Editing a minibinder against the copper chaperone CopZ

The binder covers a mostly helical surface of CopZ, a copper chaperone from Acidobacteriota. This surface includes a cysteine and a histidine, a nonpolar patch of alanine, methionine and phenylalanine, and several charged side chains. The binder is an 89-residue miniprotein that meets it with two helices and the loop between them.

Target sequence: MPLKSLEIVGMSCGHCVKAVTMALQDLPGVDVKDVKVGQALIDADDHVVTTAELTAAIEEAGFTLASVRAA

Starting binder sequence: NPNRTRRERLILERRRLIGIRPRMLRRMEILMNEVKRQVAATAAGATGPAAPPPAEFRGFLEFYRNQQEMVPRVEARIRELERLIRTAN

A model of the two together, with the target as the first chain:
Amino acid sequence: MPLKSLEIVGMSCGHCVKAVTMALQDLPGVDVKDVKVGQALIDADDHVVTTAELTAAIEEAGFTLASVRAA
Amino acid sequence: NPNRTRRERLILERRRLIGIRPRMLRRMEILMNEVKRQVAATAAGATGPAAPPPAEFRGFLEFYRNQQEMVPRVEARIRELERLIRTAN
Repeated sequence: MPLKSLEIVGMSCGHCVKAVTMALQDLPGVDVKDVKVGQALIDADDHVVTTAELTAAIEEAGFTLASVRAA
Repeated sequence: NPNRTRRERLILERRRLIGIRPRMLRRMEILMNEVKRQVAATAAGATGPAAPPPAEFRGFLEFYRNQQEMVPRVEARIRELERLIRTAN
């Protein structure tokens, strides 16, 4: 599965890290590798999860997905 | 019929929002309970995870309040979608 780097705006605390982690873990096809303030590293199966679904999950958690890059 | 897709889109959006509300509430509960445990442990003099620093605690409370304010907005949107679905077609 390709590794992706998510740039996330609006994270200001360590509990925000856990909120993002829980939101991404709820998505099928996503394996969360690391989350820190402003960034998440995930393995994502592009046949299972779309960028739109990643965006929606981050927004549901209360933040903004600014970019998705291959890592 | 293209308007089949409009009513179907409204139904799918409502279903999505119904799923969002319990996930938001569960995450809020988990996070608040963790903060409460950290605060209680610090007050008791335990050597476990320390209470968050004041700035991080303020950031958490602001995040928590923003999420609390979003719940009724999700609920209101669900009710609006229910009305729109009833009058679709």

Every structure and outcome here is computed, and none has been tested at the bench. Each design is made from the best sequence so far, called the parent sequence, and is compared with it. All edits are to the binder.

1. Q: What does R27L, in the first helix, do? A: The predicted effect is negative. Binder R27 lies against target M22 and A23 and forms salt bridges with target D26 and E60. Leucine can offer nonpolar contact but cannot pair with either acid, which is a likely cause. The edited binder has no reliable placement, so its contacts are unknown. R27 stays.

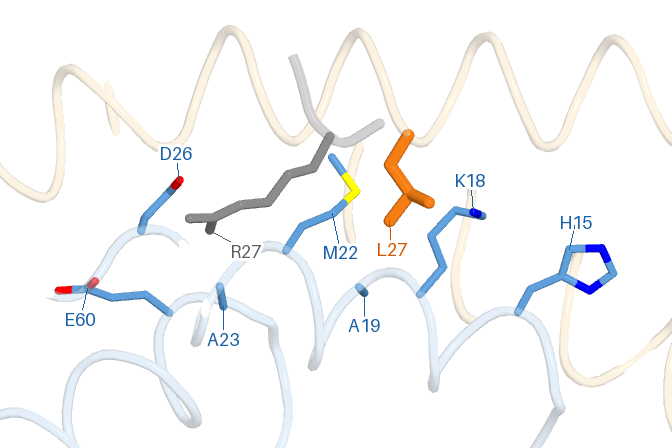
R27L is shown with the old side chain in gray, the new one in orange, and target residues including M22, A23, D26 and E60 in blue. Here and below, any dashes link polar atoms that lie close in one sampled model; the text goes by what most predictions agree on, which may be fewer bonds.

2. Q: How does Q38K, farther along that helix, fare? A: It is disfavored by the calculation. Binder Q38 only grazes target H15, and with lysine the complex cannot be modelled with confidence. So light a contact does not explain the setback. The parent sequence keeps Q38.

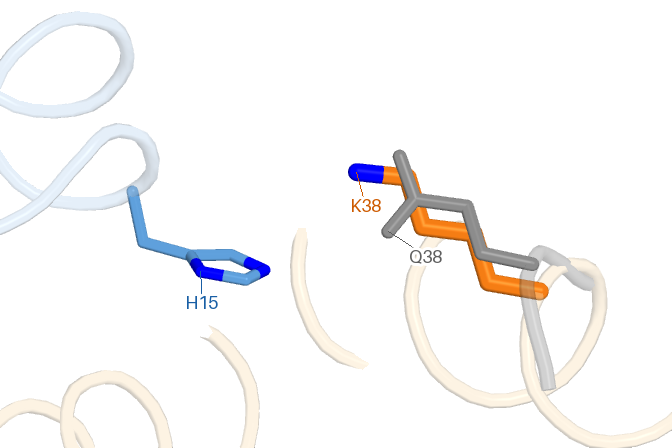
Q38K is shown beside target H15.

3. Q: What follows from F63W, in the second helix? A: It comes out far ahead in the prediction and becomes the parent sequence. Binder F63 rests against target A19 and the target's own F63. Tryptophan keeps both contacts, and its ring NH, which phenylalanine lacks, donates a hydrogen bond to the backbone of target A61. That pairing of packing and a polar anchor probably explains the gain. Binder R23 also gains packing against target E60.

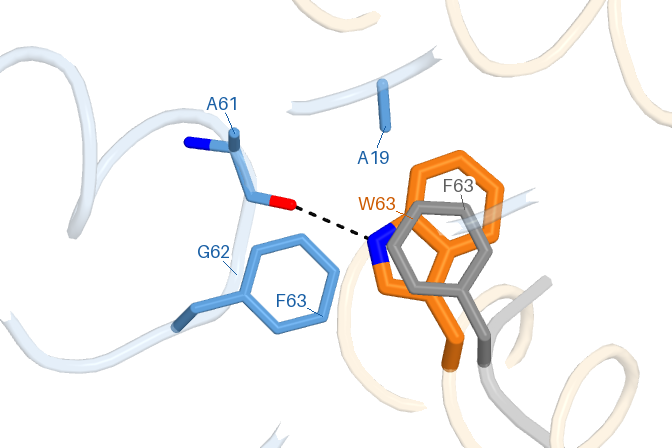
F63W is shown with target A19, A61, G62 and F63.

4. Q: What happens with R27I? A: It is predicted to weaken binding greatly and is dropped. Isoleucine touches target A19, M22 and A23, but the salt bridges to target D26 and E60 disappear. Packing is also lost between binder R23 and target E60, and between binder L31 and target M22. Nonpolar contact seems a poor substitute for arginine's charged tip.

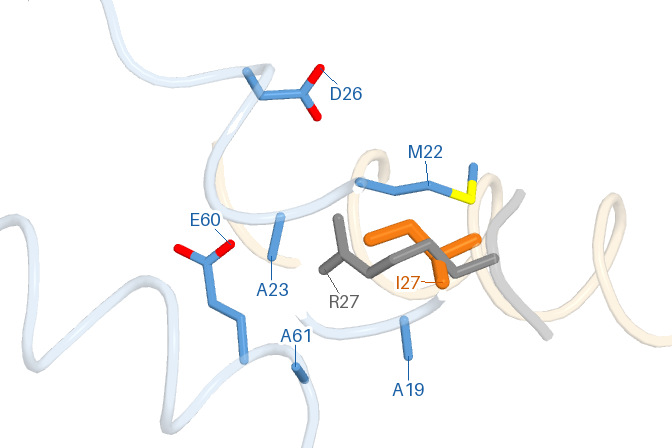
R27I is shown among target A19, M22, A23, D26 and E60.

5. Q: How does the complex respond to L31W, in the first helix? A: The edit is strongly disfavored by the calculation. Binder L31 nestles among target H15, K18, A19 and M22. Tryptophan may be too bulky for that space, although the design yields no dependable arrangement to inspect. L31 remains.

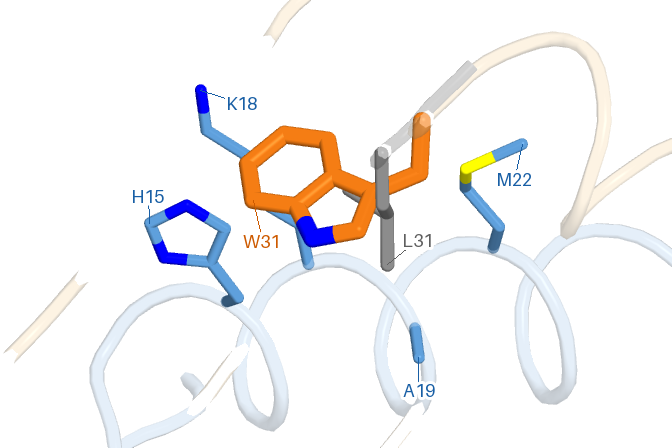
L31W is shown with target H15, K18, A19 and M22.

6. Q: What does I20A, earlier in the first helix, do? A: The predicted effect is positive, and the edit is carried forward. Alanine touches target E60 just as isoleucine does, and binder M24 now reaches that glutamate too. A smaller side chain plausibly lets this part of the helix settle more comfortably against the target.

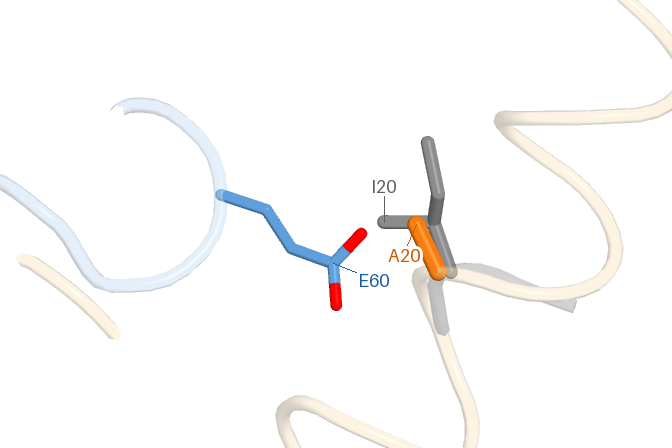
I20A is shown next to target E60.

7. Q: Where does I30L, in the first helix, stand? A: It comes out about level in the prediction. Binder I30 leans on target M22, whereas leucine, of equal size but different branching, only brushes it. The exact fit here appears to matter little, and I30 is retained.

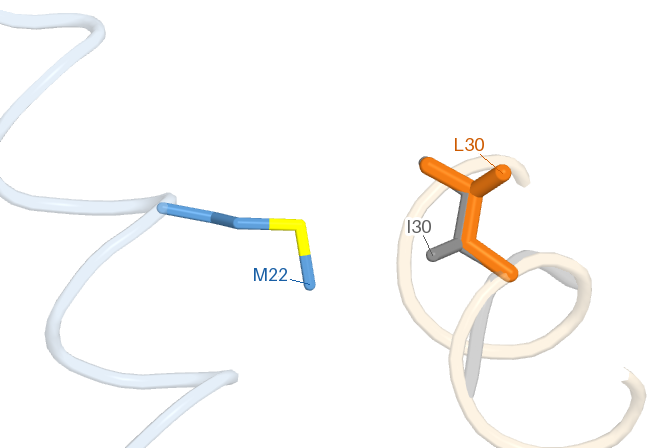
I30L is shown beside target M22.

8. Q: What is the result of R23H, also in the first helix? A: It is predicted to destabilize the complex, so R23 stays. Arginine lies against target D26 and forms a salt bridge with target E60. Histidine keeps the first contact and adds a hydrogen bond there, but gives up the bridge. Binder R27 loses its own bridge to target E60, and binder V35 leaves target H15. A new bridge from binder R16 to target E60, and contacts from binder R27 to target A19 and A61, apparently do not compensate.

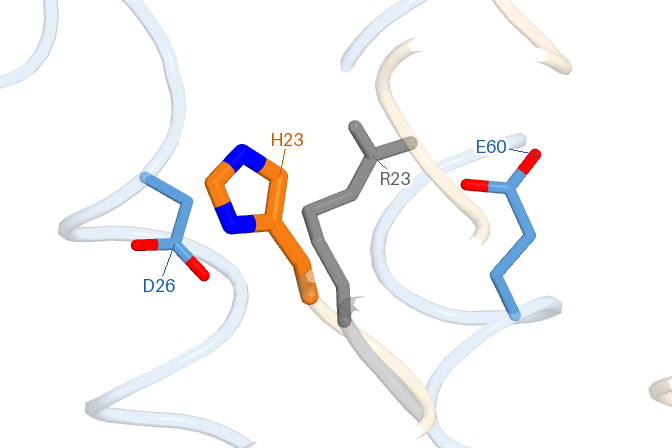
R23H is shown with target D26 and E60.

9. Q: How does A20M compare with the parent sequence? A: It comes out behind in the prediction. Both alanine and methionine touch target E60, so the contacts alone do not separate them. Since alanine also outperforms isoleucine, a preference for a small side chain is a reasonable inference. A20 is kept.

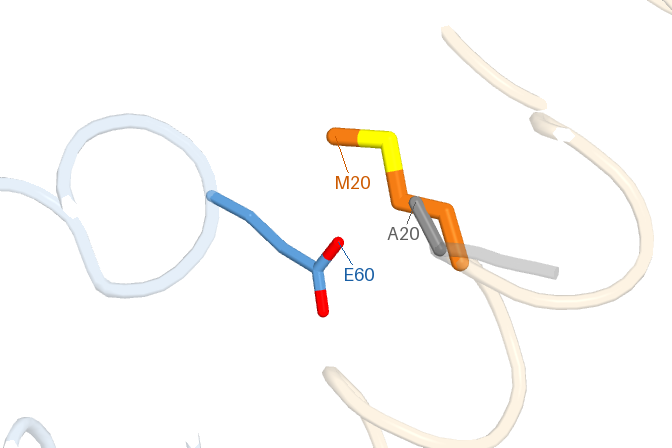
A20M is shown against target E60.

10. Q: What about A76R, in the second helix? A: The predicted effect is neutral. Neither alanine nor arginine holds a lasting contact with the target, so the added charge seems to find no partner. The parent sequence is unchanged.

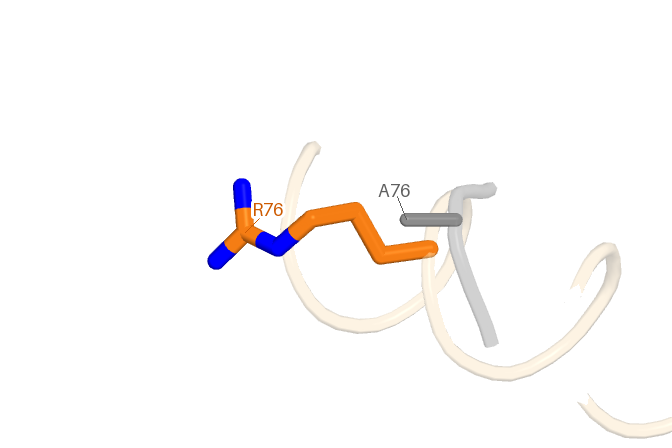
A76R is shown, with no target residue close enough to draw.

11. Q: What does R16L + R27M, both in the first helix, do? A: The design is predicted to weaken binding greatly and is set aside. Binder position 16 loses its contact with target A56. Methionine at binder position 27 touches target A19, M22 and A61 but cannot bridge to target D26 and E60, and binder L31 loses target M22. The pattern resembles R27I, though the two edits' effects cannot be separated.

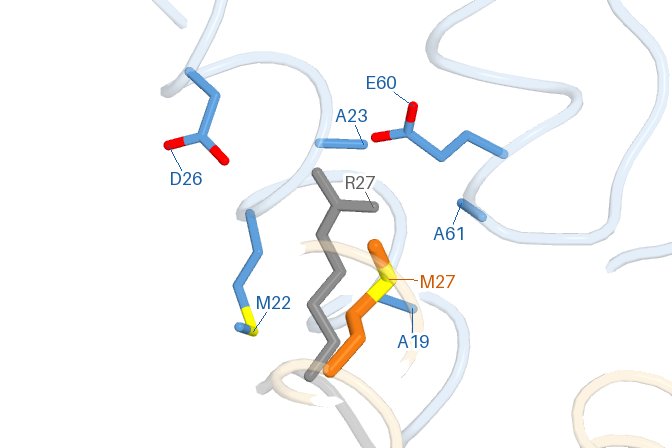
R27M is shown with target A19, M22, D26, E60 and A61.

12. Q: How does A40K, late in the first helix, fare? A: The calculation has no clear preference. This position makes no consistent contact with the target before or after the edit, which probably explains why lysine is tolerated. A40 stays.

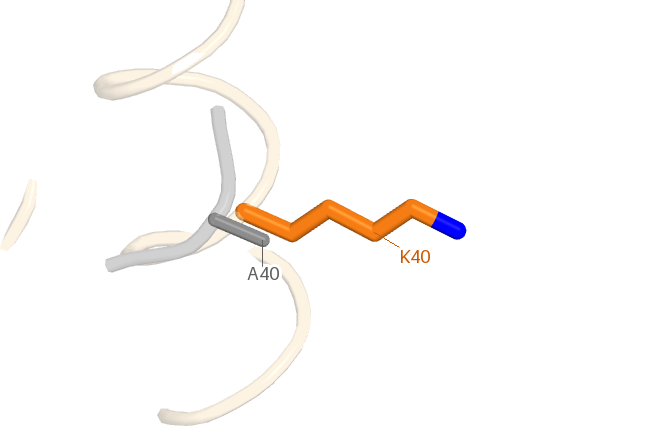
A40K is shown, with no target residue near enough to appear.

13. Q: What does R27I do now that the parent sequence carries A20? A: The predicted effect is again strongly negative. Isoleucine meets target A19, M22 and A23 while forfeiting both salt bridges, and binder L31 loses target M22 as it gains target H15. Binder R16 now bridges to target E60, and binder R23 to target D26. Pairing those acids from other positions apparently cannot replace binder R27, which is kept.

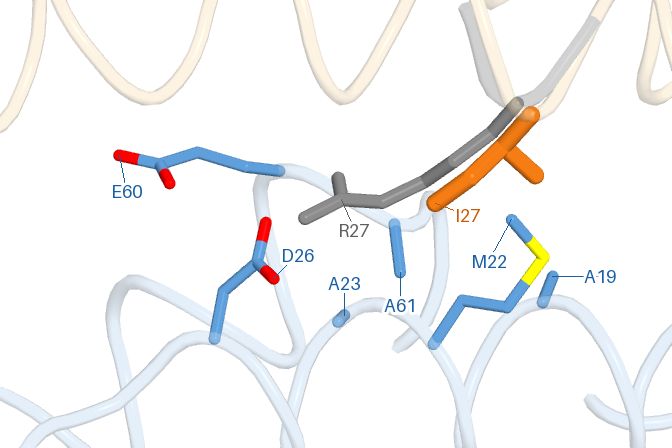
R27I is shown near target A19, M22, A23, D26 and E60.

14. Q: And what of R27E? A: It comes out far behind in the prediction and is dropped. Glutamate retains only the contact with target M22, and it puts a negative charge near target D26 and E60, where repulsion is likely. Binder R16 gains a bridge to target E60 and binder R23 touches target A23, but binder L31 loses target M22. Uncharged replacements also fare badly, so losing arginine may matter more than any repulsion.

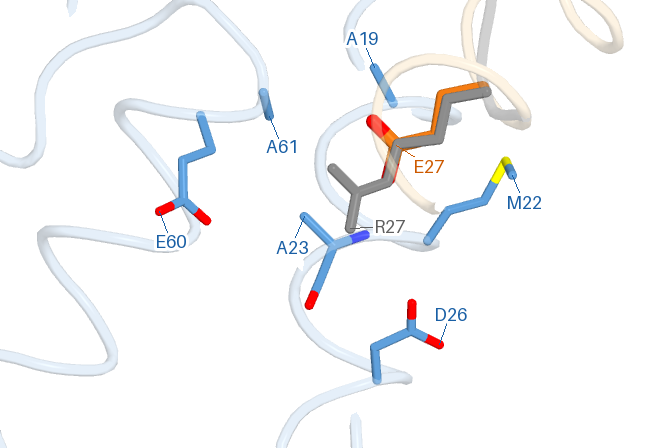
R27E is shown with target M22, A23, D26 and E60.

15. Q: What comes of M70G, in the second helix? A: Predicted binding is about the same. Binder M70 touches target E60, while glycine has no side chain and holds no target contact. That contact appears dispensable, but removing it brings no clear gain, so M70 remains.

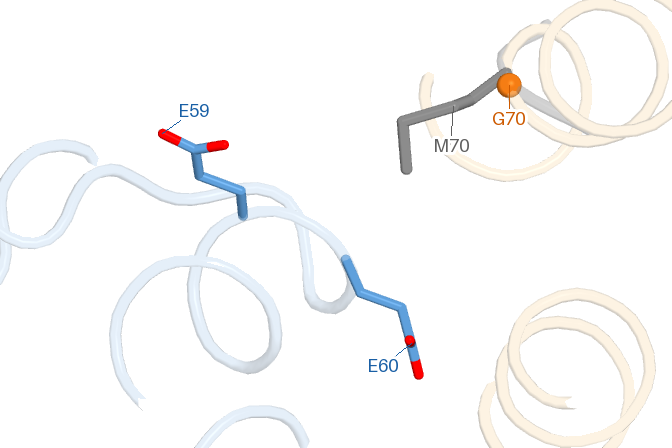
M70G is shown beside target E59 and E60.

16. Q: How does P52I + F57L, in the loop and second helix, turn out? A: The pair is favored by the calculation, and both edits enter the parent sequence. Binder P52 rests on target H15, which isoleucine only skims. Binder position 57 has no lasting target contact with either side chain. These contacts do not explain the gain, and neither edit can be credited alone.

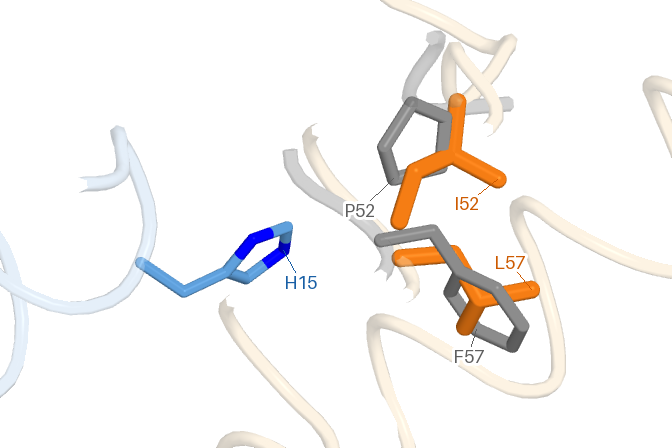
P52I + F57L is shown with target H15.

17. Q: What happens with A20H + Q38H? A: The design is predicted to destabilize the complex greatly and is not kept. Binder H20 still touches target E60, but binder R16 loses target A56. In this parent sequence, binder Q38 hydrogen-bonds to target H15, which binder H38 hardly reaches. Extra bulk at position 20 would fit the earlier designs, but the lost bond could also contribute.

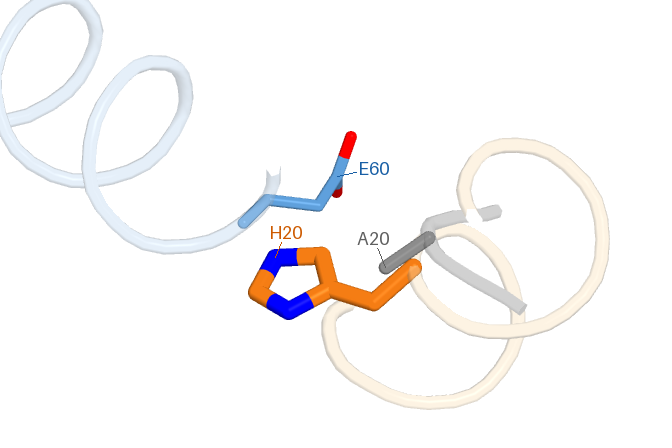
A20H is shown next to target E60.

18. Q: Where does E34Q + Q38N, both in the first helix, land? A: It finishes roughly even in the prediction, and the parent sequence stands. Binder E34 lies against target K18 and forms a salt bridge with it, while glutamine makes a hydrogen bond instead. The shorter binder N38 loses the hydrogen bond to target H15. Neither original interaction seems essential, at least when the two change together.

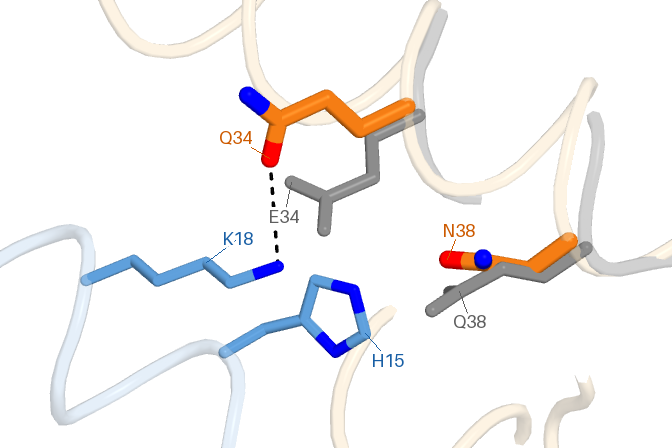
E34Q + Q38N is shown with target H15 and K18.

19. Q: What does R26V, in the first helix, do? A: The predicted effect is about neutral, and R26 stays. Binder R26 forms a salt bridge with target D26, whereas valine holds no target contact. The bridge may be redundant because binder R27 pairs with the same aspartate.

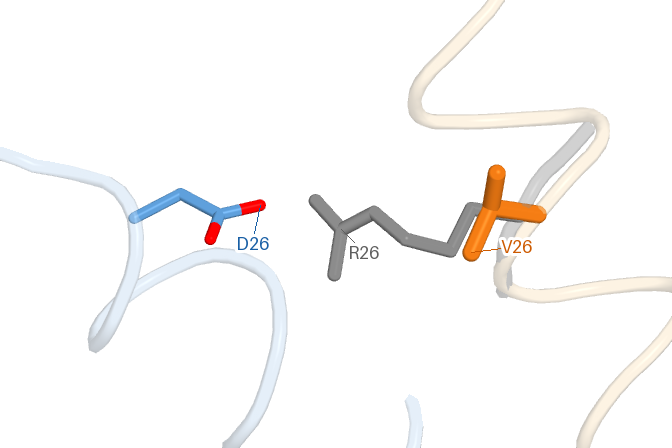
R26V is shown beside target D26.

The best design overall is design 16, which carries I20A + P52I + F57L + F63W. It comes out far ahead of the starting sequence in the prediction, and its interface is modelled with confidence.

Final binder sequence: NPNRTRRERLILERRRLIGARPRMLRRMEILMNEVKRQVAATAAGATGPAAIPPAELRGFLEWYRNQQEMVPRVEARIRELERLIRTAN

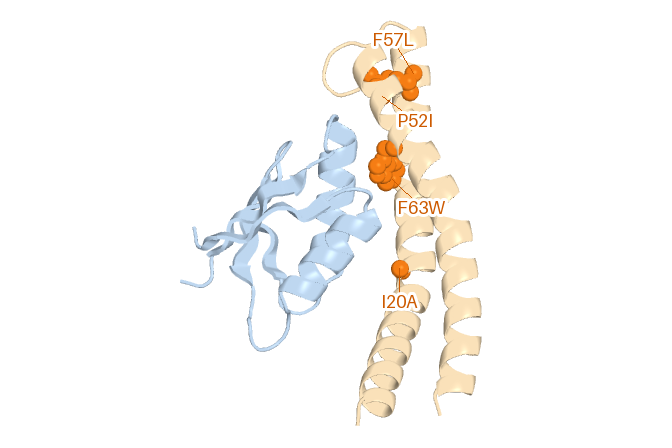
The whole final complex is shown with the target in pale blue, the binder in pale orange, and the side chains that differ from the start as orange spheres.

Against this target, the predictions favor arginine at binder position 27, where it can lie across target M22 and A23 and pair with both target D26 and E60. They also favor arginine over histidine at binder position 23, supplying another bridge to target E60, and a small alanine at position 20 beside that acid. On the nonpolar patch, they prefer leucine to tryptophan at binder position 31. At binder position 63 they strongly prefer tryptophan, which covers target A19 and F63 while bonding to the backbone of target A61. Binder I52 and L57 are favored as a pair, for reasons the contacts do not reveal. Binder V35, E56 and F60 meet target H15 in the model, but no edit tests them.

The predictions argue against nonpolar or acidic replacements for binder R27, added bulk at binder positions 20 and 31, and lysine at binder position 38. They show little response to the edits tried at binder positions 26, 30 and 70, or to positive charge added away from the interface. What they favor is charge placed where it can reach the target's acids, supported by side chains sized to fit the surface around them.